Design review: a minibinder for a transglycosylase SLT domain-containing protein

The binder covers a stretch of loops and short helices on a transglycosylase SLT domain-containing protein from Pseudomonadota. This surface combines an aromatic patch with polar and charged groups, and the 88-residue binder meets it mainly with three helices.

Target sequence: MLRKYGISCIVAVSFANSLLANELPDAAISSNCWVDAGTRYQVDPWLLYAIAEQESSLNPLAVNHNNRDKSRDVGIMQINSFWFPKLEKYGLSEQSLFDPCTNIHVGAWILSQSIQVFGNNWRAVGAYNAGTGKNETRENLRQKYAERVYQRYLRLVSGGMHKPAEP

Starting binder: KKKLSKKQREKLVDLAQKKLIKKLEKGKPVDPDIIDFLIFANRHPFPDDDDEDDEDDDDEIEKIMEFLEEDDDEWDEEFKKSYKKILE

The two are predicted to dock like this:
Amino acid sequence: MLRKYGISCIVAVSFANSLLANELPDAAISSNCWVDAGTRYQVDPWLLYAIAEQESSLNPLAVNHNNRDKSRDVGIMQINSFWFPKLEKYGLSEQSLFDPCTNIHVGAWILSQSIQVFGNNWRAVGAYNAGTGKNETRENLRQKYAERVYQRYLRLVSGGMHKPAEP
Amino acid sequence: KKKLSKKQREKLVDLAQKKLIKKLEKGKPVDPDIIDFLIFANRHPFPDDDDEDDEDDDDEIEKIMEFLEEDDDEWDEEFKKSYKKILE
């Protein structure tokens, strides 16, 4: 299983993430893929769900061609096709990215790279869409994306839990 | 430094995408900042030439130009000709 994703596991925080994930709503996916990916990459499973809702409305079959029609975003987390040659070295085809659990794991891995650059905060969430380049145009796009995901995240966790930090 | 138009930036990105794909398929190293910018550039249109923020990506475009100018086997005389034509 771990070789399929080809990414090192960091286990130190997995217990806390599992407790939080028990309250995730059932989505289009009936499995705990959000919990598994969140634990593996040390990200909040509610955040992964909010990103997937923003990216695809939780549609594992979504395909969007980018403005320039030179790449495409695929699946529930909208994985960009520029990753596909690297993913193939780990045994992951484009077709496998229509499997929602596989797609969520790859999306969580991509998000974790942004977290390495910006820290575990809403700026890193914005980078899921606008990347990690350091200029004002990118920062504005990161902020706008982070705000959209934040509003979804609040809706998902409203009614009982500690309010997350705003973007 | 000369100011590149929106069209020129788009064409540079297109050419860089071709080179990136070839290098990744051969397992050759690529600066992660190139992948990051090319994904961004495909998701977000470049600003119009008259916008005040049309220069925000100048450093990243310069990185793209350096990437395109790397002396490697993927770059032949026809590709160099295409690159120079974009800059005219």

All structures and binding outcomes here are computed predictions, not measurements. Each round mutates the parent sequence, meaning the best binder so far, and is judged against it.

Round 1. D14A and E60I replace two binder acids. D14, in helix 1, forms a salt bridge with target R68 and rests against K70. E60, in helix 3, pairs with target R138 and hydrogen-bonds to N135. With both mutations in place, predicted binding falls sharply. The model finds no reliable pose. Losing a charge pair at each end of the site is a plausible cause, though the two effects cannot be separated.

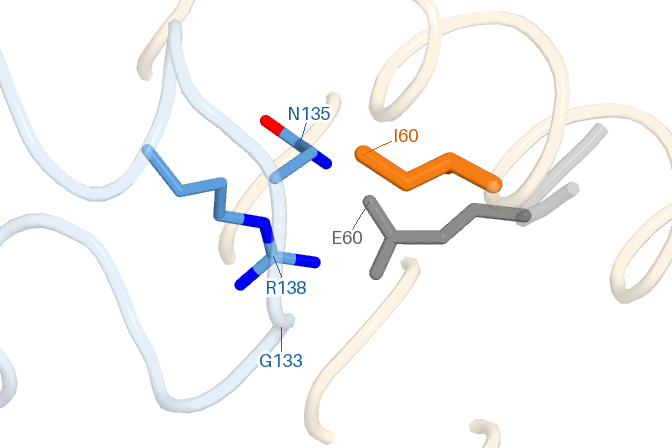
E60I overlaid on the parent's pose near target G133, N135 and R138, with the old side chain gray, the new one orange and target residues blue. Throughout, dashed lines are the polar contacts of just the one model drawn; the text counts only contacts that most of the models share.

Round 2. D14Y changes the same partner of target R68, while D56P replaces a helix 3 residue that hydrogen-bonds to the side chain and backbone of target T137. In this variant, the predicted bond with the target is far weaker than in the parent. Its placement is uncertain. Tyrosine cannot supply the charge, and proline may distort the helix.

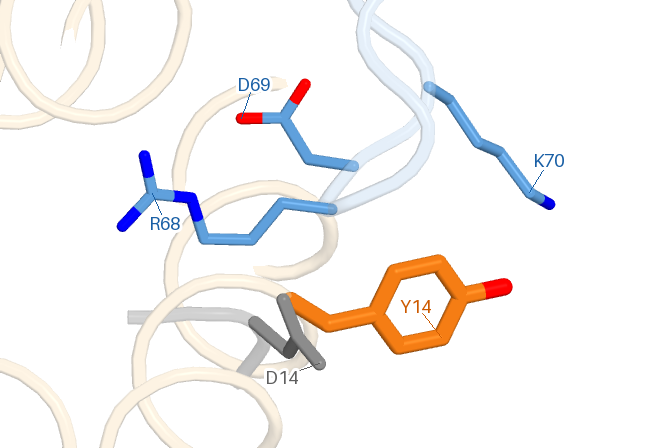
D14Y near target R68, D69 and K70.

Round 3. D53T alters a helix 3 residue at the fringe of target T137, and E60W replaces the acid facing N135 and R138. When you put both into the binder, predicted affinity drops steeply. No dependable pose emerges. E60W is the likelier cause, since it removes a salt bridge, but neither mutation is tested alone.

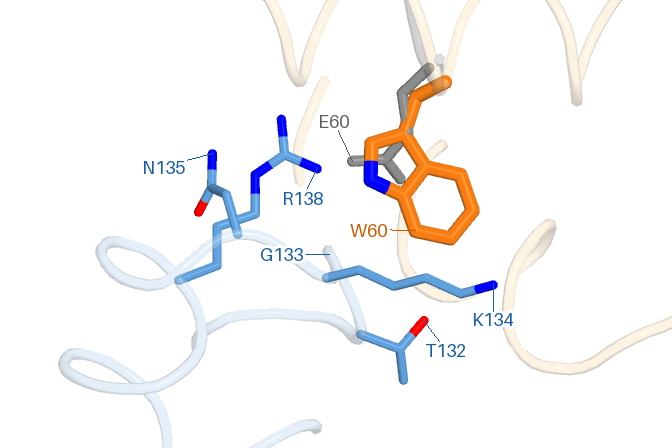
E60W beside the target segment T132 to N135 and R138.

Round 4. F37A and L38Q change neighbors in helix 2, where F37 only grazes target R138 and L38 lies against target F82. With these mutations, the binder is expected to bind much less avidly. The model cannot place it with confidence. Glutamine may suit the aromatic patch poorly, and losing the F37 ring could loosen the binder's own fold.

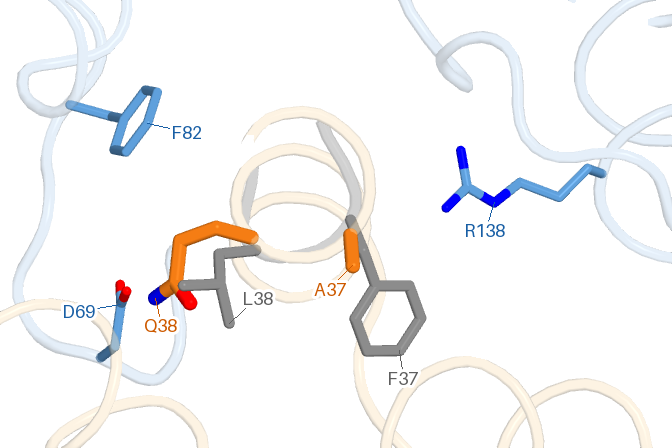
F37A and L38Q with target D69, F82 and R138.

Round 5. F40R replaces the helix 2 ring nestled among target A130, R138 and L141, and D56T changes the acid bonded to T137. With the pair in place, computed binding falls a long way. No trustworthy pose remains. Arginine would bring positive charge beside R138, into a spot that seems suited to a hydrophobic group, although D56T may contribute.

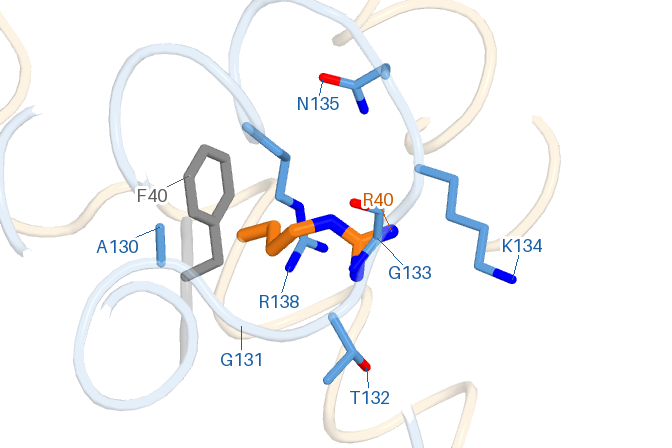
F40R overlaid on the parent's pose near target A130, the loop following it and R138.

Round 6. I21R changes a helix 1 residue touching target F82, and I35M changes a helix 2 residue just within reach of W83. In this variant, the modelled bond with the target is stronger than in the parent, and both mutations carry forward. R21 forms a salt bridge with target D69, while M35 lies across F82 and W83. Binder E10 also gains a salt bridge to R68, and binder N42 trades a backbone hydrogen bond with N67 for a bond to S71. Added charge pairing and fuller cover of the aromatic patch may both help.

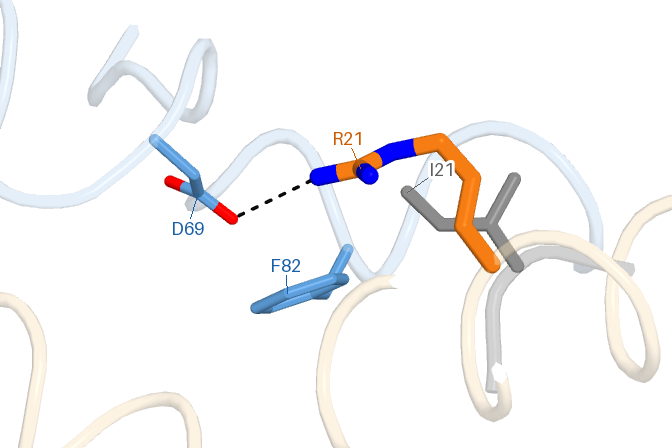
I21R with target D69 and F82.

Round 7. D36E lengthens a helix 2 acid that sits against target G131, hydrogen-bonds to T132 and pairs with R138. When you put it into the binder, predicted affinity falls drastically. The pose becomes unreliable. Since the charge is unchanged, geometry is the probable reason: one extra methylene may push the carboxylate out of register with the target loop.

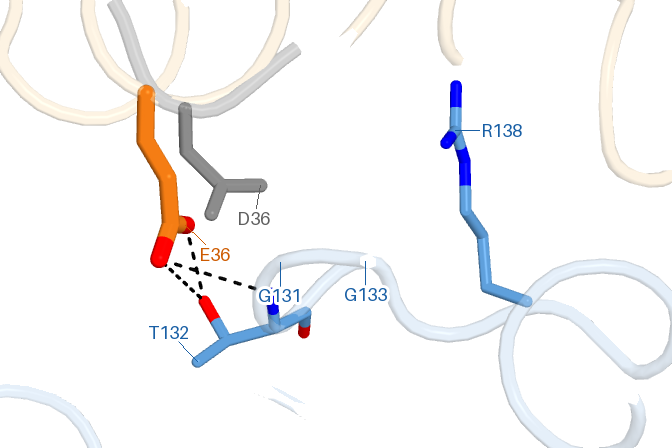
D36E with target G131, T132, G133 and R138.

Round 8. D57Y replaces a helix 3 acid that has only marginal contact with target N135. With it, the binder is predicted to bind more avidly, and Y57 joins the parent sequence. The ring settles against target T137 and R138, probably burying surface that the short aspartate leaves open. Binder E60 also gains packing on R138, and R21 on F82, while binder D53 loses a hydrogen bond to T137.

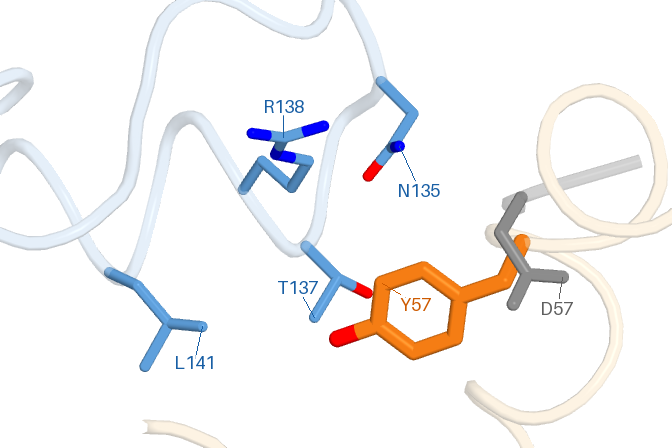
D57Y with target N135, T137, R138 and L141.

Round 9. L20Q changes a helix 1 contact with target F82, and D56Y replaces the acid that touches N135 and hydrogen-bonds to T137. With both in place, predicted binding falls. Q20 still meets F82, but Y56 only leans on T137, without the hydrogen bonds. Binder Y57 and E60 also lose their packing on R138. Helix 3 may sit less well without D56, though L20Q could share the cost.

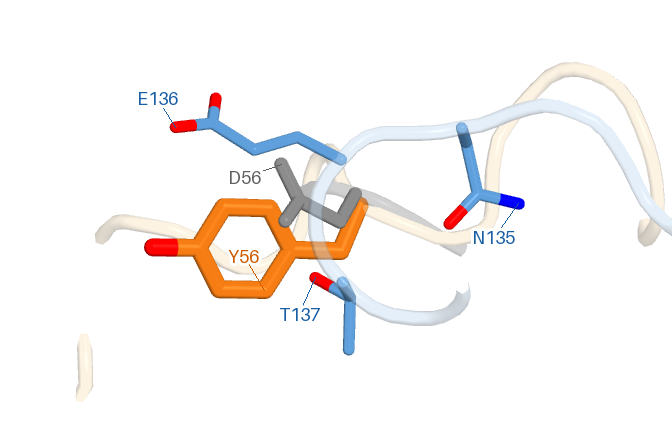
D56Y with target N135, E136 and T137.

Round 10. H44Y changes the binder loop residue that hydrogen-bonds to target N129 and touches L141, while E60F replaces the partner of N135 and R138. In this variant, the computed bond with the target is much weaker than in the parent. Y44 keeps a bond to N129 and adds packing on A130, but F60 makes no lasting contact. Binder R43 and D56 also lose bonds to the backbones of Q78 and T137, respectively. The missing acid is the likelier cause, leaving the effect of Y44 unresolved.

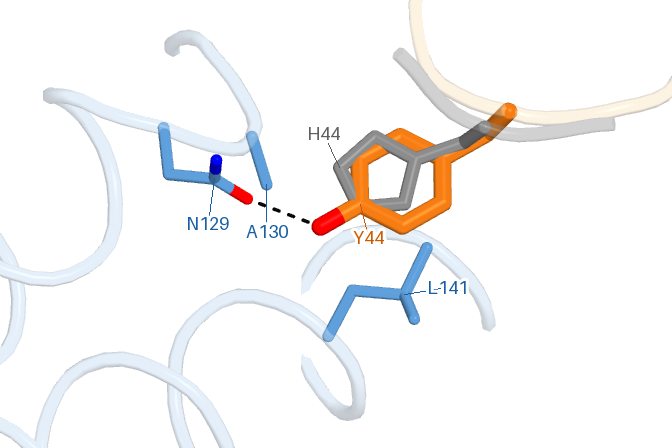
H44Y with target N129, A130 and L141.

Round 11. D36E and E60K change both binder acids that pair with target R138. When you put them in, predicted affinity plunges. The model settles on no convincing pose. D36E alone already has this effect, so the result says little about K60, although lysine would be expected to repel R138.

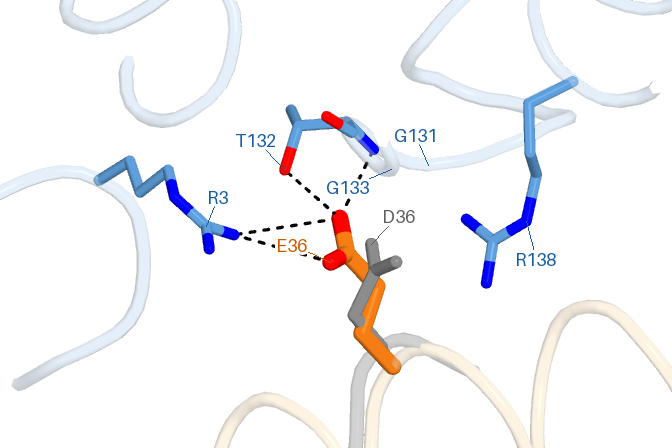
D36E with target G131, T132, G133 and R138.

Round 12. D36K reverses the charge facing target R138 and the G131 to G133 loop, and F37H changes the neighboring ring at the edge of R138. With these, the binder is expected to bind far less avidly. Its pose is again undefined. Both replacements tried at position 36 are longer than aspartate, which fits a need for a short acid, though F37H may add to the loss.

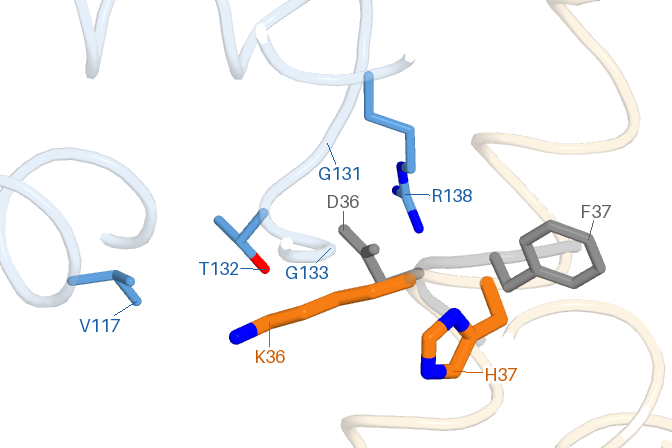
D36K and F37H overlaid on the parent's pose near target G131 to G133 and R138.

Round 13. K1M changes the binder's first residue, which has no regular contact with the target. With it in place, predicted binding stays about level, and the parent is kept. M1 is likewise off the interface, which probably explains the indifference.

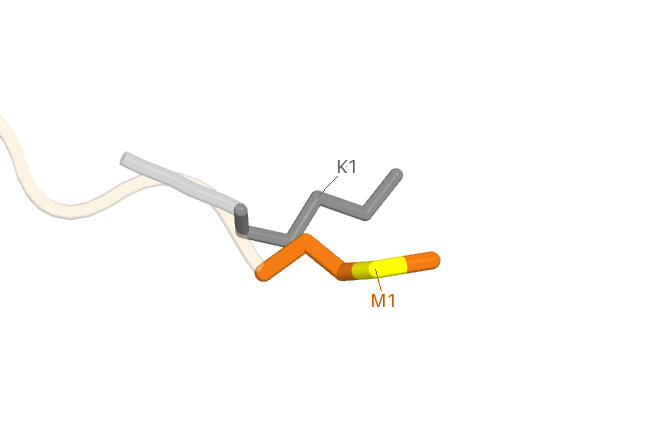
K1M, with no target residue near enough to draw.

Round 14. R43Q replaces a helix 2 arginine that forms a salt bridge with target D73 and hydrogen-bonds to the backbones of Q78 and Y128. In this variant, the predicted bond with the target is weaker than in the parent. Q43 keeps a hydrogen bond to D73 but loses the charge pairing and backbone bonds. Arginine's reach and charge both appear useful here.

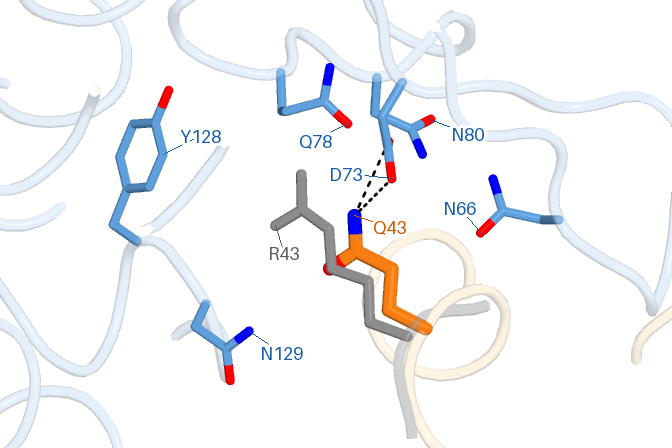
R43Q with target D73, Q78, Y128 and their neighbors.

Round 15. Q17S shortens a helix 1 residue touching target D69 and F82, and W75T changes a binder loop residue away from the interface. When you put both in, predicted affinity rises, and they are kept. S17 still touches F82 but leaves D69, and T75 remains out of contact. Binder L24 loses its contact with F82, and N42 its bond to S71. The contacts do not explain the gain.

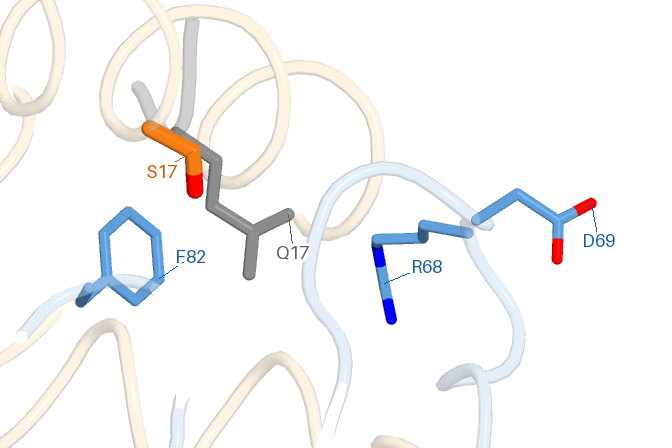
Q17S with target R68, D69 and F82.

The best design comes from round 15 and carries Q17S, I21R, I35M, D57Y and W75T. It is predicted to bind far better than the starting binder, with a confidently modelled interface.

Final binder: KKKLSKKQREKLVDLASKKLRKKLEKGKPVDPDIMDFLIFANRHPFPDDDDEDDEDYDDEIEKIMEFLEEDDDETDEEFKKSYKKILE

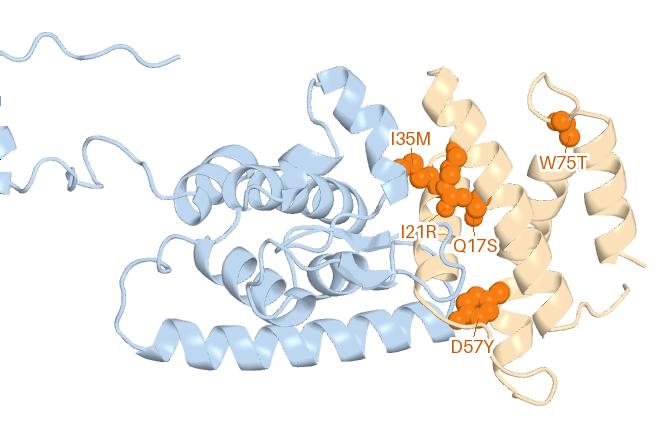
The final complex, with the target pale blue, the binder pale orange and side chains that differ from the start as orange spheres.

The predictions favor a binder that surrounds target R138 with aspartate at position 36, glutamate at 60 and aromatic rings at 40 and 57. They also favor arginine at 43, reaching target D73 and nearby backbone. Single mutations support D36, R43 and Y57, while the case for F40 and E60 rests on paired changes.

Elsewhere, the favored design covers target F82 and W83 with hydrophobic side chains at binder positions 20, 35, 38 and 39, alongside a small S17. Binder R21 touches F82 and, in the final model, bonds to the backbone of K70 instead of pairing with D69. Acids at 10 and 14 face target R68, D56 bonds to T137, and H44 bonds to N129. The predictions argue against lengthening D36 or swapping R43 for glutamine and, less directly, against removing the acids at 14, 56 and 60 or placing positive charge beside R138.